# Shaping a nanobody against peptidoglycan-associated lipoprotein

The target is peptidoglycan-associated lipoprotein from Betaproteobacteria, which helps tether the outer membrane to the cell wall. Its binding site spans helix, strand and loop surfaces, mixing hydrophobic and charged side chains.

Target sequence: MSTTSRFAIIAALAVLAGCHQAAKTPENAGMAPTPSSETVATVTADDLDNPNSPLAKRSVYFDFDNYSVKPEYQSLLQAHADYLRSHPARHVLIQGNTDERGTSEYNLALGERRSQAVMSALETLGVPATQLEAVSLGKEKPVALGHDEDAWAQNRRADLVYR

Starting nanobody: QVQLQESGGGLVQAGESLRLSCAASGGTSSIRTIGWFRQAPGKEREFVASIIPVVDVRYAMDFVKGRFTISRDNSKNTLYLQMNSLKPEDTAVYYCAAGVRYRSIGSADGMDYWGQGTQVTVSS

Modelled complex:
Amino acid sequence: MSTTSRFAIIAALAVLAGCHQAAKTPENAGMAPTPSSETVATVTADDLDNPNSPLAKRSVYFDFDNYSVKPEYQSLLQAHADYLRSHPARHVLIQGNTDERGTSEYNLALGERRSQAVMSALETLGVPATQLEAVSLGKEKPVALGHDEDAWAQNRRADLVYR
Amino acid sequence: QVQLQESGGGLVQAGESLRLSCAASGGTSSIRTIGWFRQAPGKEREFVASIIPVVDVRYAMDFVKGRFTISRDNSKNTLYLQMNSLKPEDTAVYYCAAGVRYRSIGSADGMDYWGQGTQVTVSS
């Protein structure tokens, strides 16, 4: 409980900087010695959080009863592999999922094969195994609840979950 | 390192309920999966149910769905198996097991730590 309040204090810094750094600036800006840029550029945009990046797509979909990664996902997996190789502290949990058809035991195994297939694809693209883990969710976490192909297709997937 | 201790087993009549507990201690931050297996006399140990705590995903095999419920408390150190509508076929030694990897969740070979087991006997 007590640790929570200390973080709130930090947030009060708006003190700054409304100054966009650009900053070096200033010999003629009416403000003489502008304070040069301090170490204010601590904000680093991470491409992982960019919605326009290929990294915004986090799912690979599969055909019924299949665990082969389709060729159309090659560029997606390459983008994630490039990111992971340049960010060795990042880890991914690859979560394999199935649609509702079949037993829980069958779908546990199928989900494991799907997550393993994506993990193997990333390893082939040069991602160290130490950055990757694969787990099966079987049919237990559907994203679509219908009993038709539209719902089932959405559930036949492996998700890349960054940690 | 990780230590698991089951409790709550016993003798019950068919149709009754029983709740098993598994206390986990020692190095528990390394646990990725935790669950229950059972072994009837003369049979191989079989998977019953598990939890993946980080995503709160819970499995139970189809043969116990609707009757058995797996849960854990907020302390993260105790796993439960609530067993309702017990049948004589549920008679077995029940084992708590924990794995330090996410792979092989439904396989005994994927588990790194095991408890001593607790006997459940369902009569009639």

All structures and binding outcomes here are computed predictions, not measurements. Residues are numbered sequentially along each chain, without an antibody numbering scheme. Each round makes substitutions in the baseline, the best nanobody so far, and is judged against it.

## Round 1: Y59K

Problem: Binder Y59, in CDR2, rests against target L108, L137 and E140 and hydrogen-bonds to the backbone of S136, L137 and G138. What does lysine do here?

Solution: Y59K is expected to reduce affinity sharply, and the baseline stays. No reliable binding arrangement emerges, perhaps because a charge is poorly suited to lying between leucines.

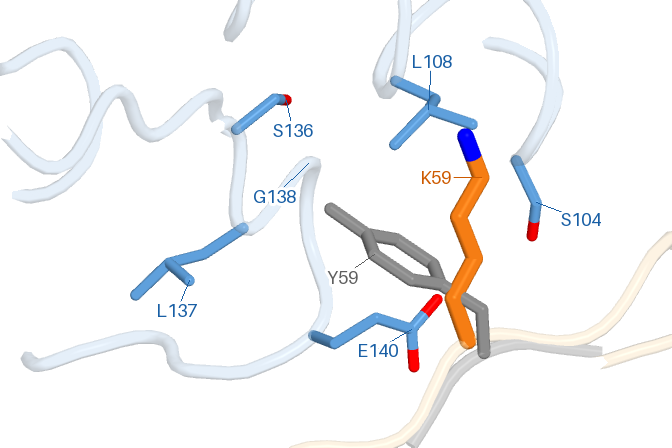
Y59K overlaid on the earlier pose, with the old side chain gray, the new one orange, and target residues including L108, L137 and E140 blue. Throughout, dashed lines are the polar contacts of just the one model drawn; the discussion ignores those that don't recur across predictions.

## Round 2: Y59V

Problem: What if valine replaces that same tyrosine, with its packing and its hydrogen bonds to the target backbone?

Solution: This is a better predicted binder and becomes the baseline. V59 keeps only the contact with target L108, while binder V54 gains one with target L93. A compact hydrophobic group may fit well enough to outweigh the lost hydrogen bonds.

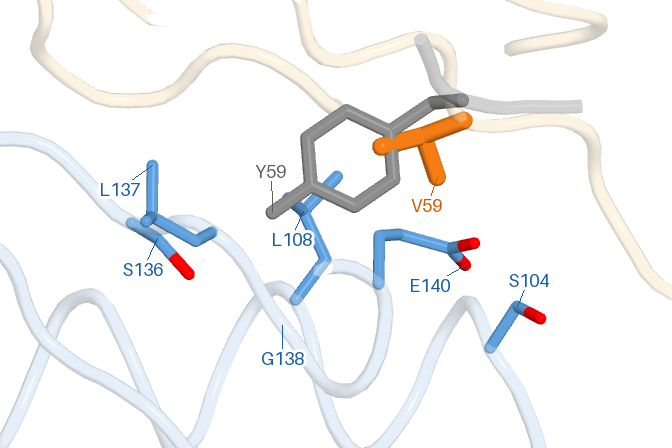
Y59V beside target L108, L137 and E140.

## Round 3: R32N+R103Y

Problem: Binder R32, in CDR1, forms a salt bridge with target E133, while R103, in CDR3, grazes target E112 and Q116. How do two neutral replacements fare?

Solution: Predicted affinity falls steeply, and the pair is dropped. The nanobody cannot be placed with confidence. Asparagine cannot make a salt bridge, which may contribute, but the two effects are not separated.

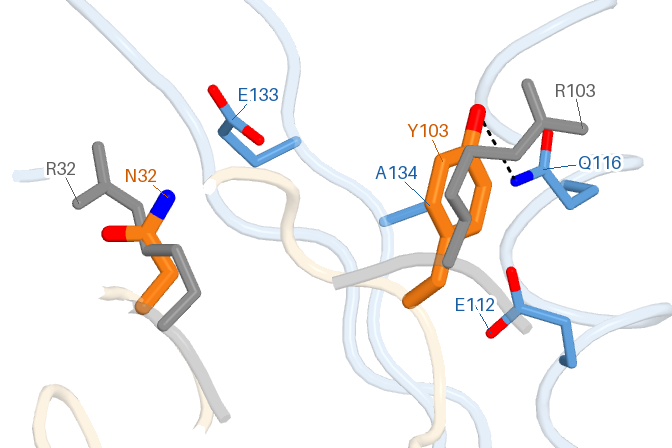
R32N+R103Y with target E112, Q116 and E133.

## Round 4: D56Y+R103H

Problem: Binder D56, in CDR2, lightly touches target K141, as binder R103 does target E112 and Q116. What follows when both become rings?

Solution: The variant is a far poorer predicted binder and is set aside. Both residues keep their faint contacts, and H103 also brushes target A134. These small differences do not explain the loss.

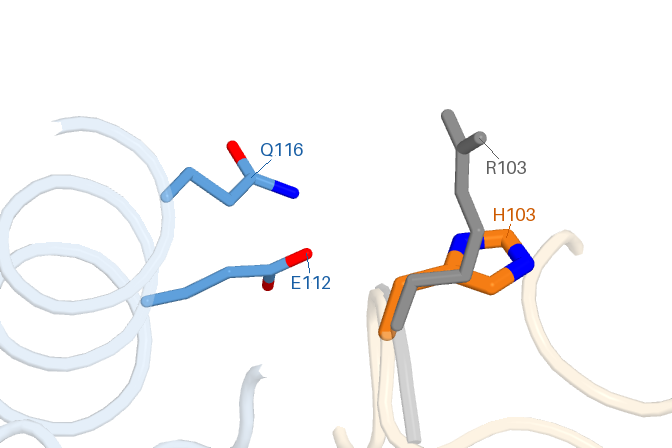
R103H near target E112 and Q116.

## Round 5: R32K

Problem: Binder R32 pairs with target E133. Does it matter which positive side chain sits here?

Solution: Lysine is expected to enhance affinity, so R32K is carried forward. The salt bridge survives, and binder V59 gains contact with target E140. Lysine's smaller charged tip may let the nanobody settle more comfortably.

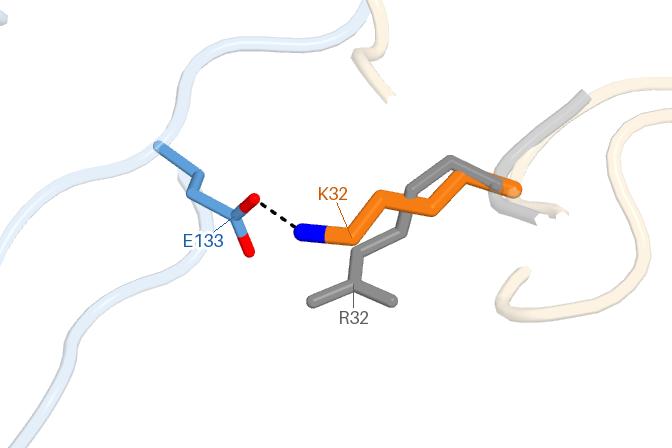
R32K beside target E133.

## Round 6: V55H+V57W+Y102W+S104R

Problem: Binder V55 contacts target Q95 and L137, and V57 meets target L137, E140 and K141. In CDR3, Y102 covers target L93, E133 and V135, while the S104 backbone hydrogen-bonds to target E112. What does enlarging all four do?

Solution: Modelled affinity drops heavily, leaving the baseline unchanged. No dependable complex emerges. Crowding is plausible, though no single substitution can be blamed.

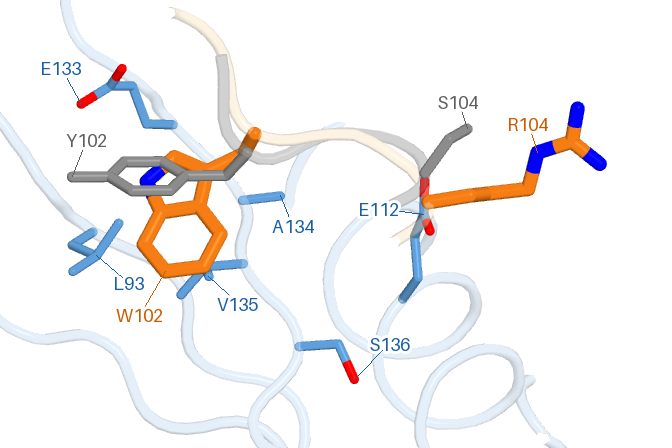
Y102W+S104R overlaid on the earlier pose, with target L93, E112, E133 and V135.

## Round 7: V59Y+V100L

Problem: Binder V59 lies against target L108 and E140, while V100, in CDR3, has no lasting target contact. How do tyrosine and leucine compare?

Solution: Together they are expected to reduce affinity, and neither is kept. Y59 regains its hydrogen bonds to the target backbone, and L100 makes no steady contact. The result fits the earlier preference for valine at 59, although L100 could contribute.

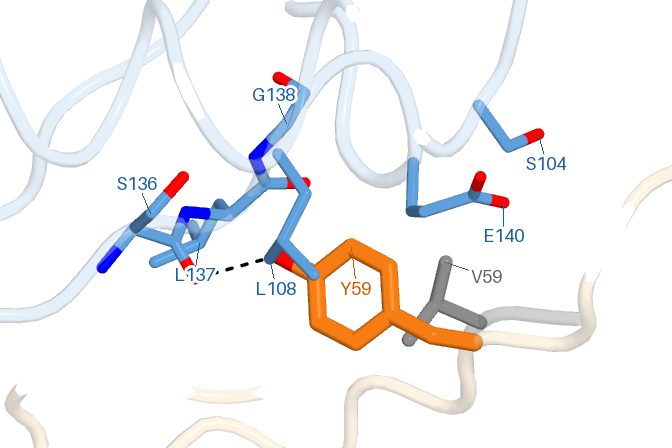
V59Y with target L108, S136, L137 and G138.

## Round 8: D56P+R58Y+Y102K+S104T

Problem: The backbones of binder D56 and S104 hydrogen-bond to target K141 and E112, respectively. Binder R58 skims target E140, and Y102 covers target L93, E133 and V135. What happens when all four change?

Solution: A much poorer predicted binder results and is discarded. K102 and T104 lose steady contact, P56 and Y58 only graze the target, and binder V57 leaves target E140. These losses probably outweigh gains such as a salt bridge from binder R103 to target E133.

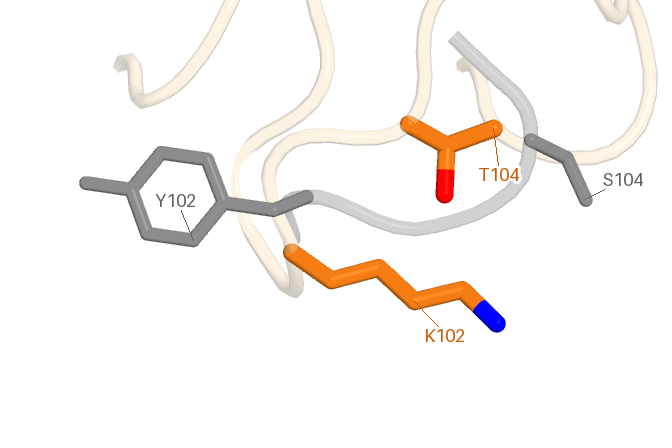
Y102K+S104T, with the old binder overlaid on the new pose.

## Round 9: R103Y

Problem: Binder R103 only just reaches target E112. What does tyrosine do on its own?

Solution: It is expected to reduce affinity greatly, so the baseline holds. Y103 settles against target E112 and binder D62 gains a hydrogen bond to the target S104 backbone, but binder D56 loses its bond to target K141. In this version of the loop, the ring may be accommodated at a cost elsewhere.

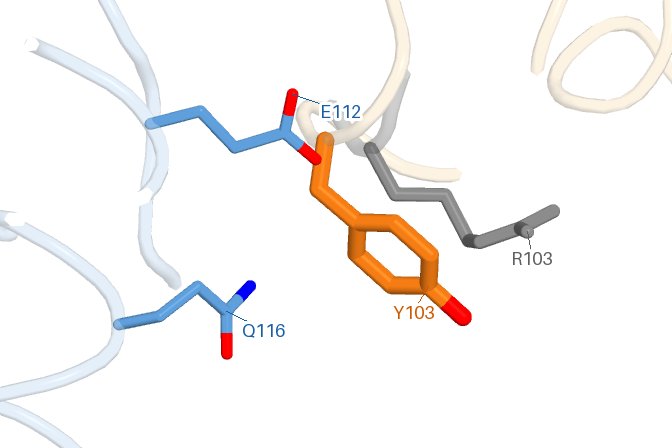
R103Y near target E112 and Q116.

## Round 10: V59Y

Problem: Binder V59 contacts target L108 and E140. How does tyrosine fare with V100 untouched?

Solution: It makes a poorer predicted binder, and valine stays. Y59 touches target L108, L137 and E140 and hydrogen-bonds to the S136 and L137 backbone. Those added interactions apparently do not repay the cost of fitting a larger side chain.

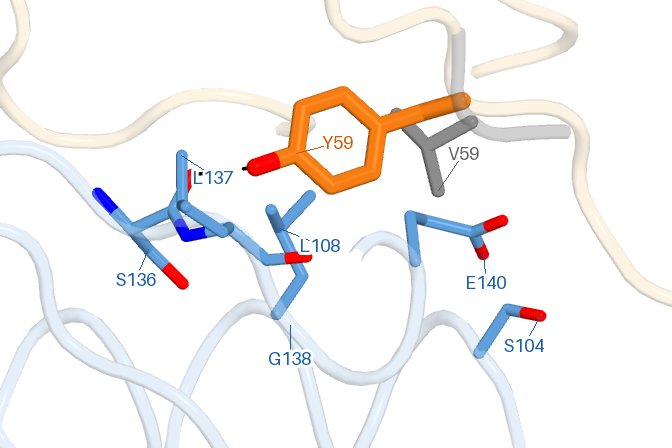
V59Y among target L108, S136, L137 and E140.

## Round 11: R103S+G110D

Problem: Binder R103 brushes target E112, and G110, also in CDR3, has no regular target partner. What comes of serine and aspartate here?

Solution: Expected affinity is far lower, and both are dropped. The nanobody shifts: its Y102 gains target A134, but hydrogen bonds to target S104 and E112 disappear, as does binder V59's contact with target E140. S103 still brushes E112 and D110 remains unengaged, suggesting an indirect effect through loop shape or charge.

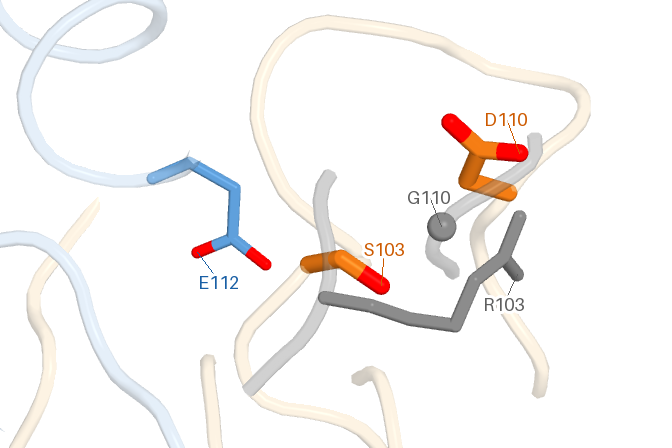
R103S+G110D with target E112.

## Round 12: V59S

Problem: Binder V59 sits against target L108 and E140. What does a small polar residue do there?

Solution: Serine gives a far poorer predicted binder and is not retained. Its placement on the target is uncertain. With lysine and tyrosine also trailing valine, this position seems to need both compactness and hydrophobicity.

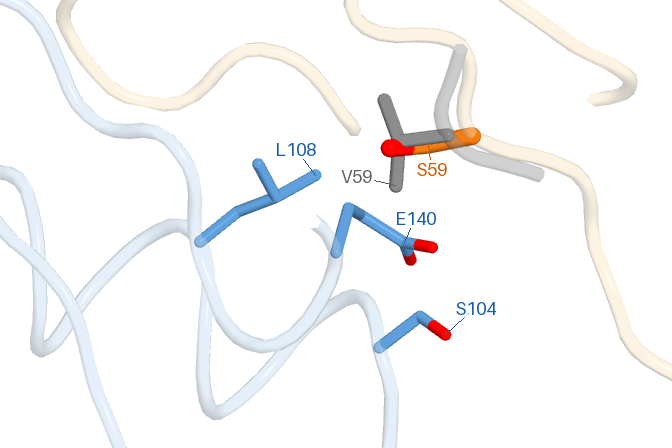
V59S near target S104, L108 and E140.

## Round 13: P53L+G106S

Problem: Binder P53, in CDR2, has no stable target contact, and G106, in CDR3, grazes target L108. What is the effect of replacing these backbone-shaping residues?

Solution: The pair is expected to enhance affinity and joins the baseline. L53 makes no steady contact, S106 skims target E105 and L108, and binder D56 and V57 lose interactions with target K141 and L137, respectively. The contacts leave the gain unexplained.

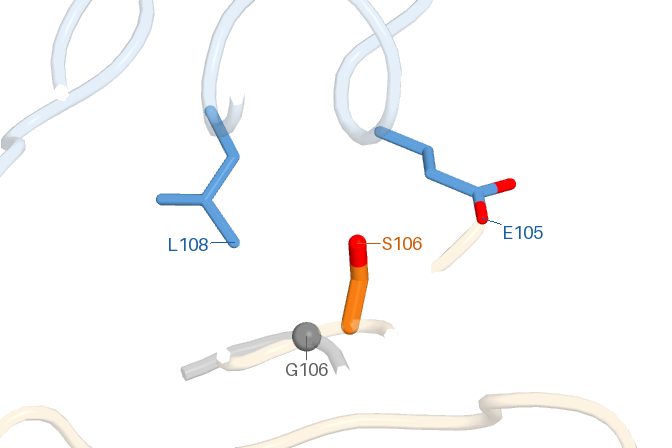
G106S beside target E105 and L108.

## Round 14: V54N+R58K+Y102F+S104D

Problem: Binder V54 meets target L93, R58 grazes target E140, and Y102 lies on target E133 and V135. The binder S104 backbone bonds to target E112. How does this combination fare?

Solution: Computed affinity is much weaker, so the baseline stands. F102 keeps its packing and K58 its faint contact, but N54 only brushes target L93 and R163. D104 retains the hydrogen bond while bringing negative charge near target E112. Repulsion and lost hydrophobic contact may both contribute.

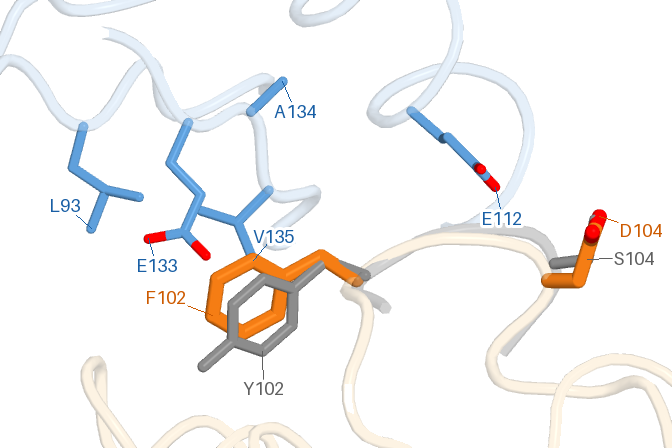
Y102F+S104D with target E112, E133 and V135.

## Round 15: I52R+S104F

Problem: Binder I52, in CDR2, lightly touches target L108, V135 and S136, while binder S104 bonds through its backbone to target E112. What do arginine and phenylalanine bring?

Solution: They are expected to reduce affinity severely and are discarded. No trustworthy pose is found. Charge beside hydrophobic residues, bulk at 104, or both could be responsible.

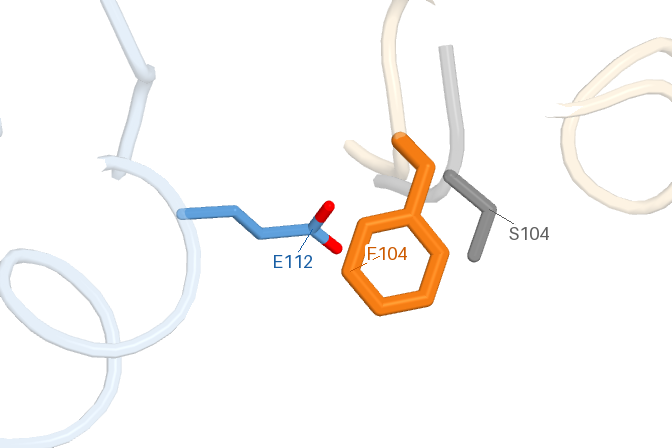
S104F overlaid on the earlier pose near target E112.

## Round 16: S106F

Problem: Binder S106 skims target E105 and L108. How does an aromatic ring suit this spot?

Solution: The variant is a far poorer predicted binder, and serine remains. F106 presses against target L108 and A109. Binder D62 and Y102 gain contacts, but V55, V57 and I105 lose theirs with target L137, E140 and L108, respectively. The ring may displace useful packing.

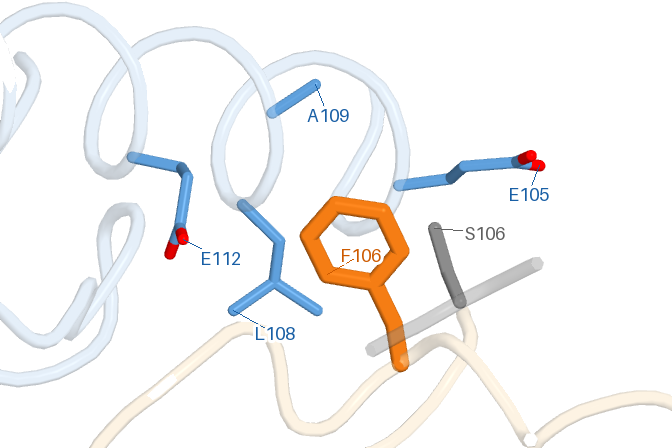
S106F with target E105, L108 and A109.

## Round 17: R103Y+S104G+I105V+M111Q

Problem: In CDR3, R103 grazes target E112 and Q116, the S104 backbone bonds to target E112, I105 contacts target L108, and M111 has no steady target partner. What does changing them together do?

Solution: The combination is a better predicted binder and becomes the baseline. Y103 rests on target E112 and Q116, both the G104 and V105 backbones bond to E112, and V105 keeps the L108 contact. Binder F47 gains target E105, while V54 and V55 gain target V135. Since R103Y alone lowers predicted affinity, smaller neighbours may help accommodate the ring, though no substitution earns individual credit.

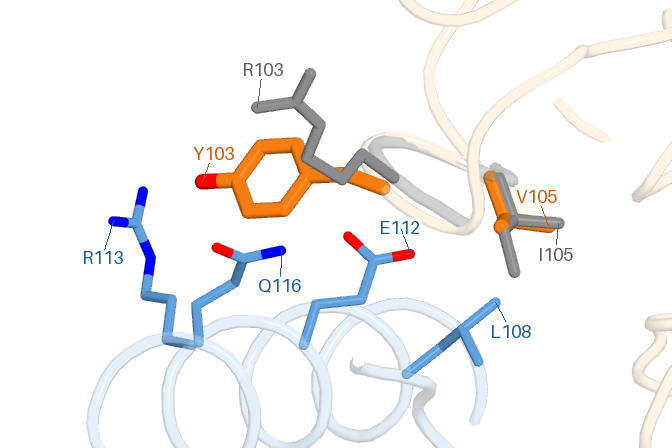
R103Y+I105V with target L108, E112 and Q116.

## Round 18: S106L

Problem: Binder S106 still lightly touches target E105 and L108. How does leucine compare?

Solution: Leucine is expected to reduce affinity and is not kept. It packs against both residues, and binder V55 and V57 gain interactions, but F47 loses target E105 and V59 loses target E140. As with phenylalanine, added bulk seems to disturb packing elsewhere.

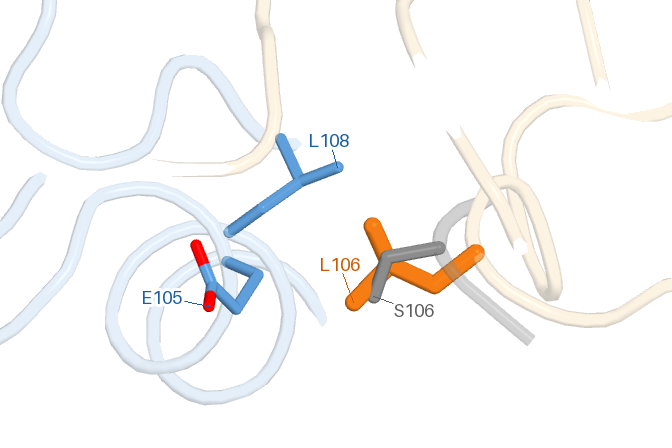
S106L beside target E105 and L108.

## The resulting design

The best design, from round 17, carries R32K+P53L+Y59V+R103Y+S104G+I105V+G106S+M111Q. It is a far better predicted binder than the starting nanobody, with a confidently modelled interface.

Final sequence: QVQLQESGGGLVQAGESLRLSCAASGGTSSIKTIGWFRQAPGKEREFVASIILVVDVRVAMDFVKGRFTISRDNSKNTLYLQMNSLKPEDTAVYYCAAGVRYYGVSSADGQDYWGQGTQVTVSS

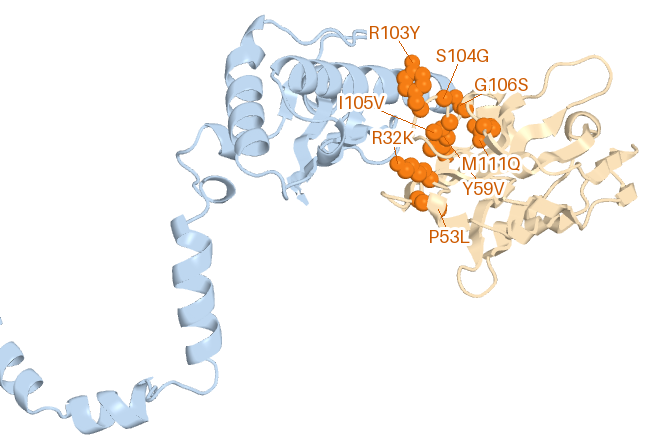
The final complex, with the target pale blue, the binder pale orange and side chains that differ from the start as orange spheres.

## What this target wants from a binder

The predictions favor compact hydrophobic side chains in CDR2. The evidence is clearest at binder 59, where valine against target L108 outperforms tyrosine, lysine and serine. Binder V54, V55 and V57 extend the packing across target L93, V135, L137, E140 and K141. Target E133 is met by a positive residue at binder 32, preferably lysine, and by the ring of binder Y102.

Around target E112, the favored CDR3 offers backbone hydrogen bonds from G104 and V105, with tyrosine at 103 favored only alongside its accompanying substitutions. Framework residues also take part, though none is varied: binder F47 and M61 contact target E105, D62 and K65 hydrogen-bond to target S104, and K65 pairs with target E140.

The predictions argue against polar or charged residues at binder 59 and bulky ones at 106. Less certainly, because these changes come only in combinations, they disfavor removing the charge at 32, removing the ring at 102, or placing large or charged side chains at 104.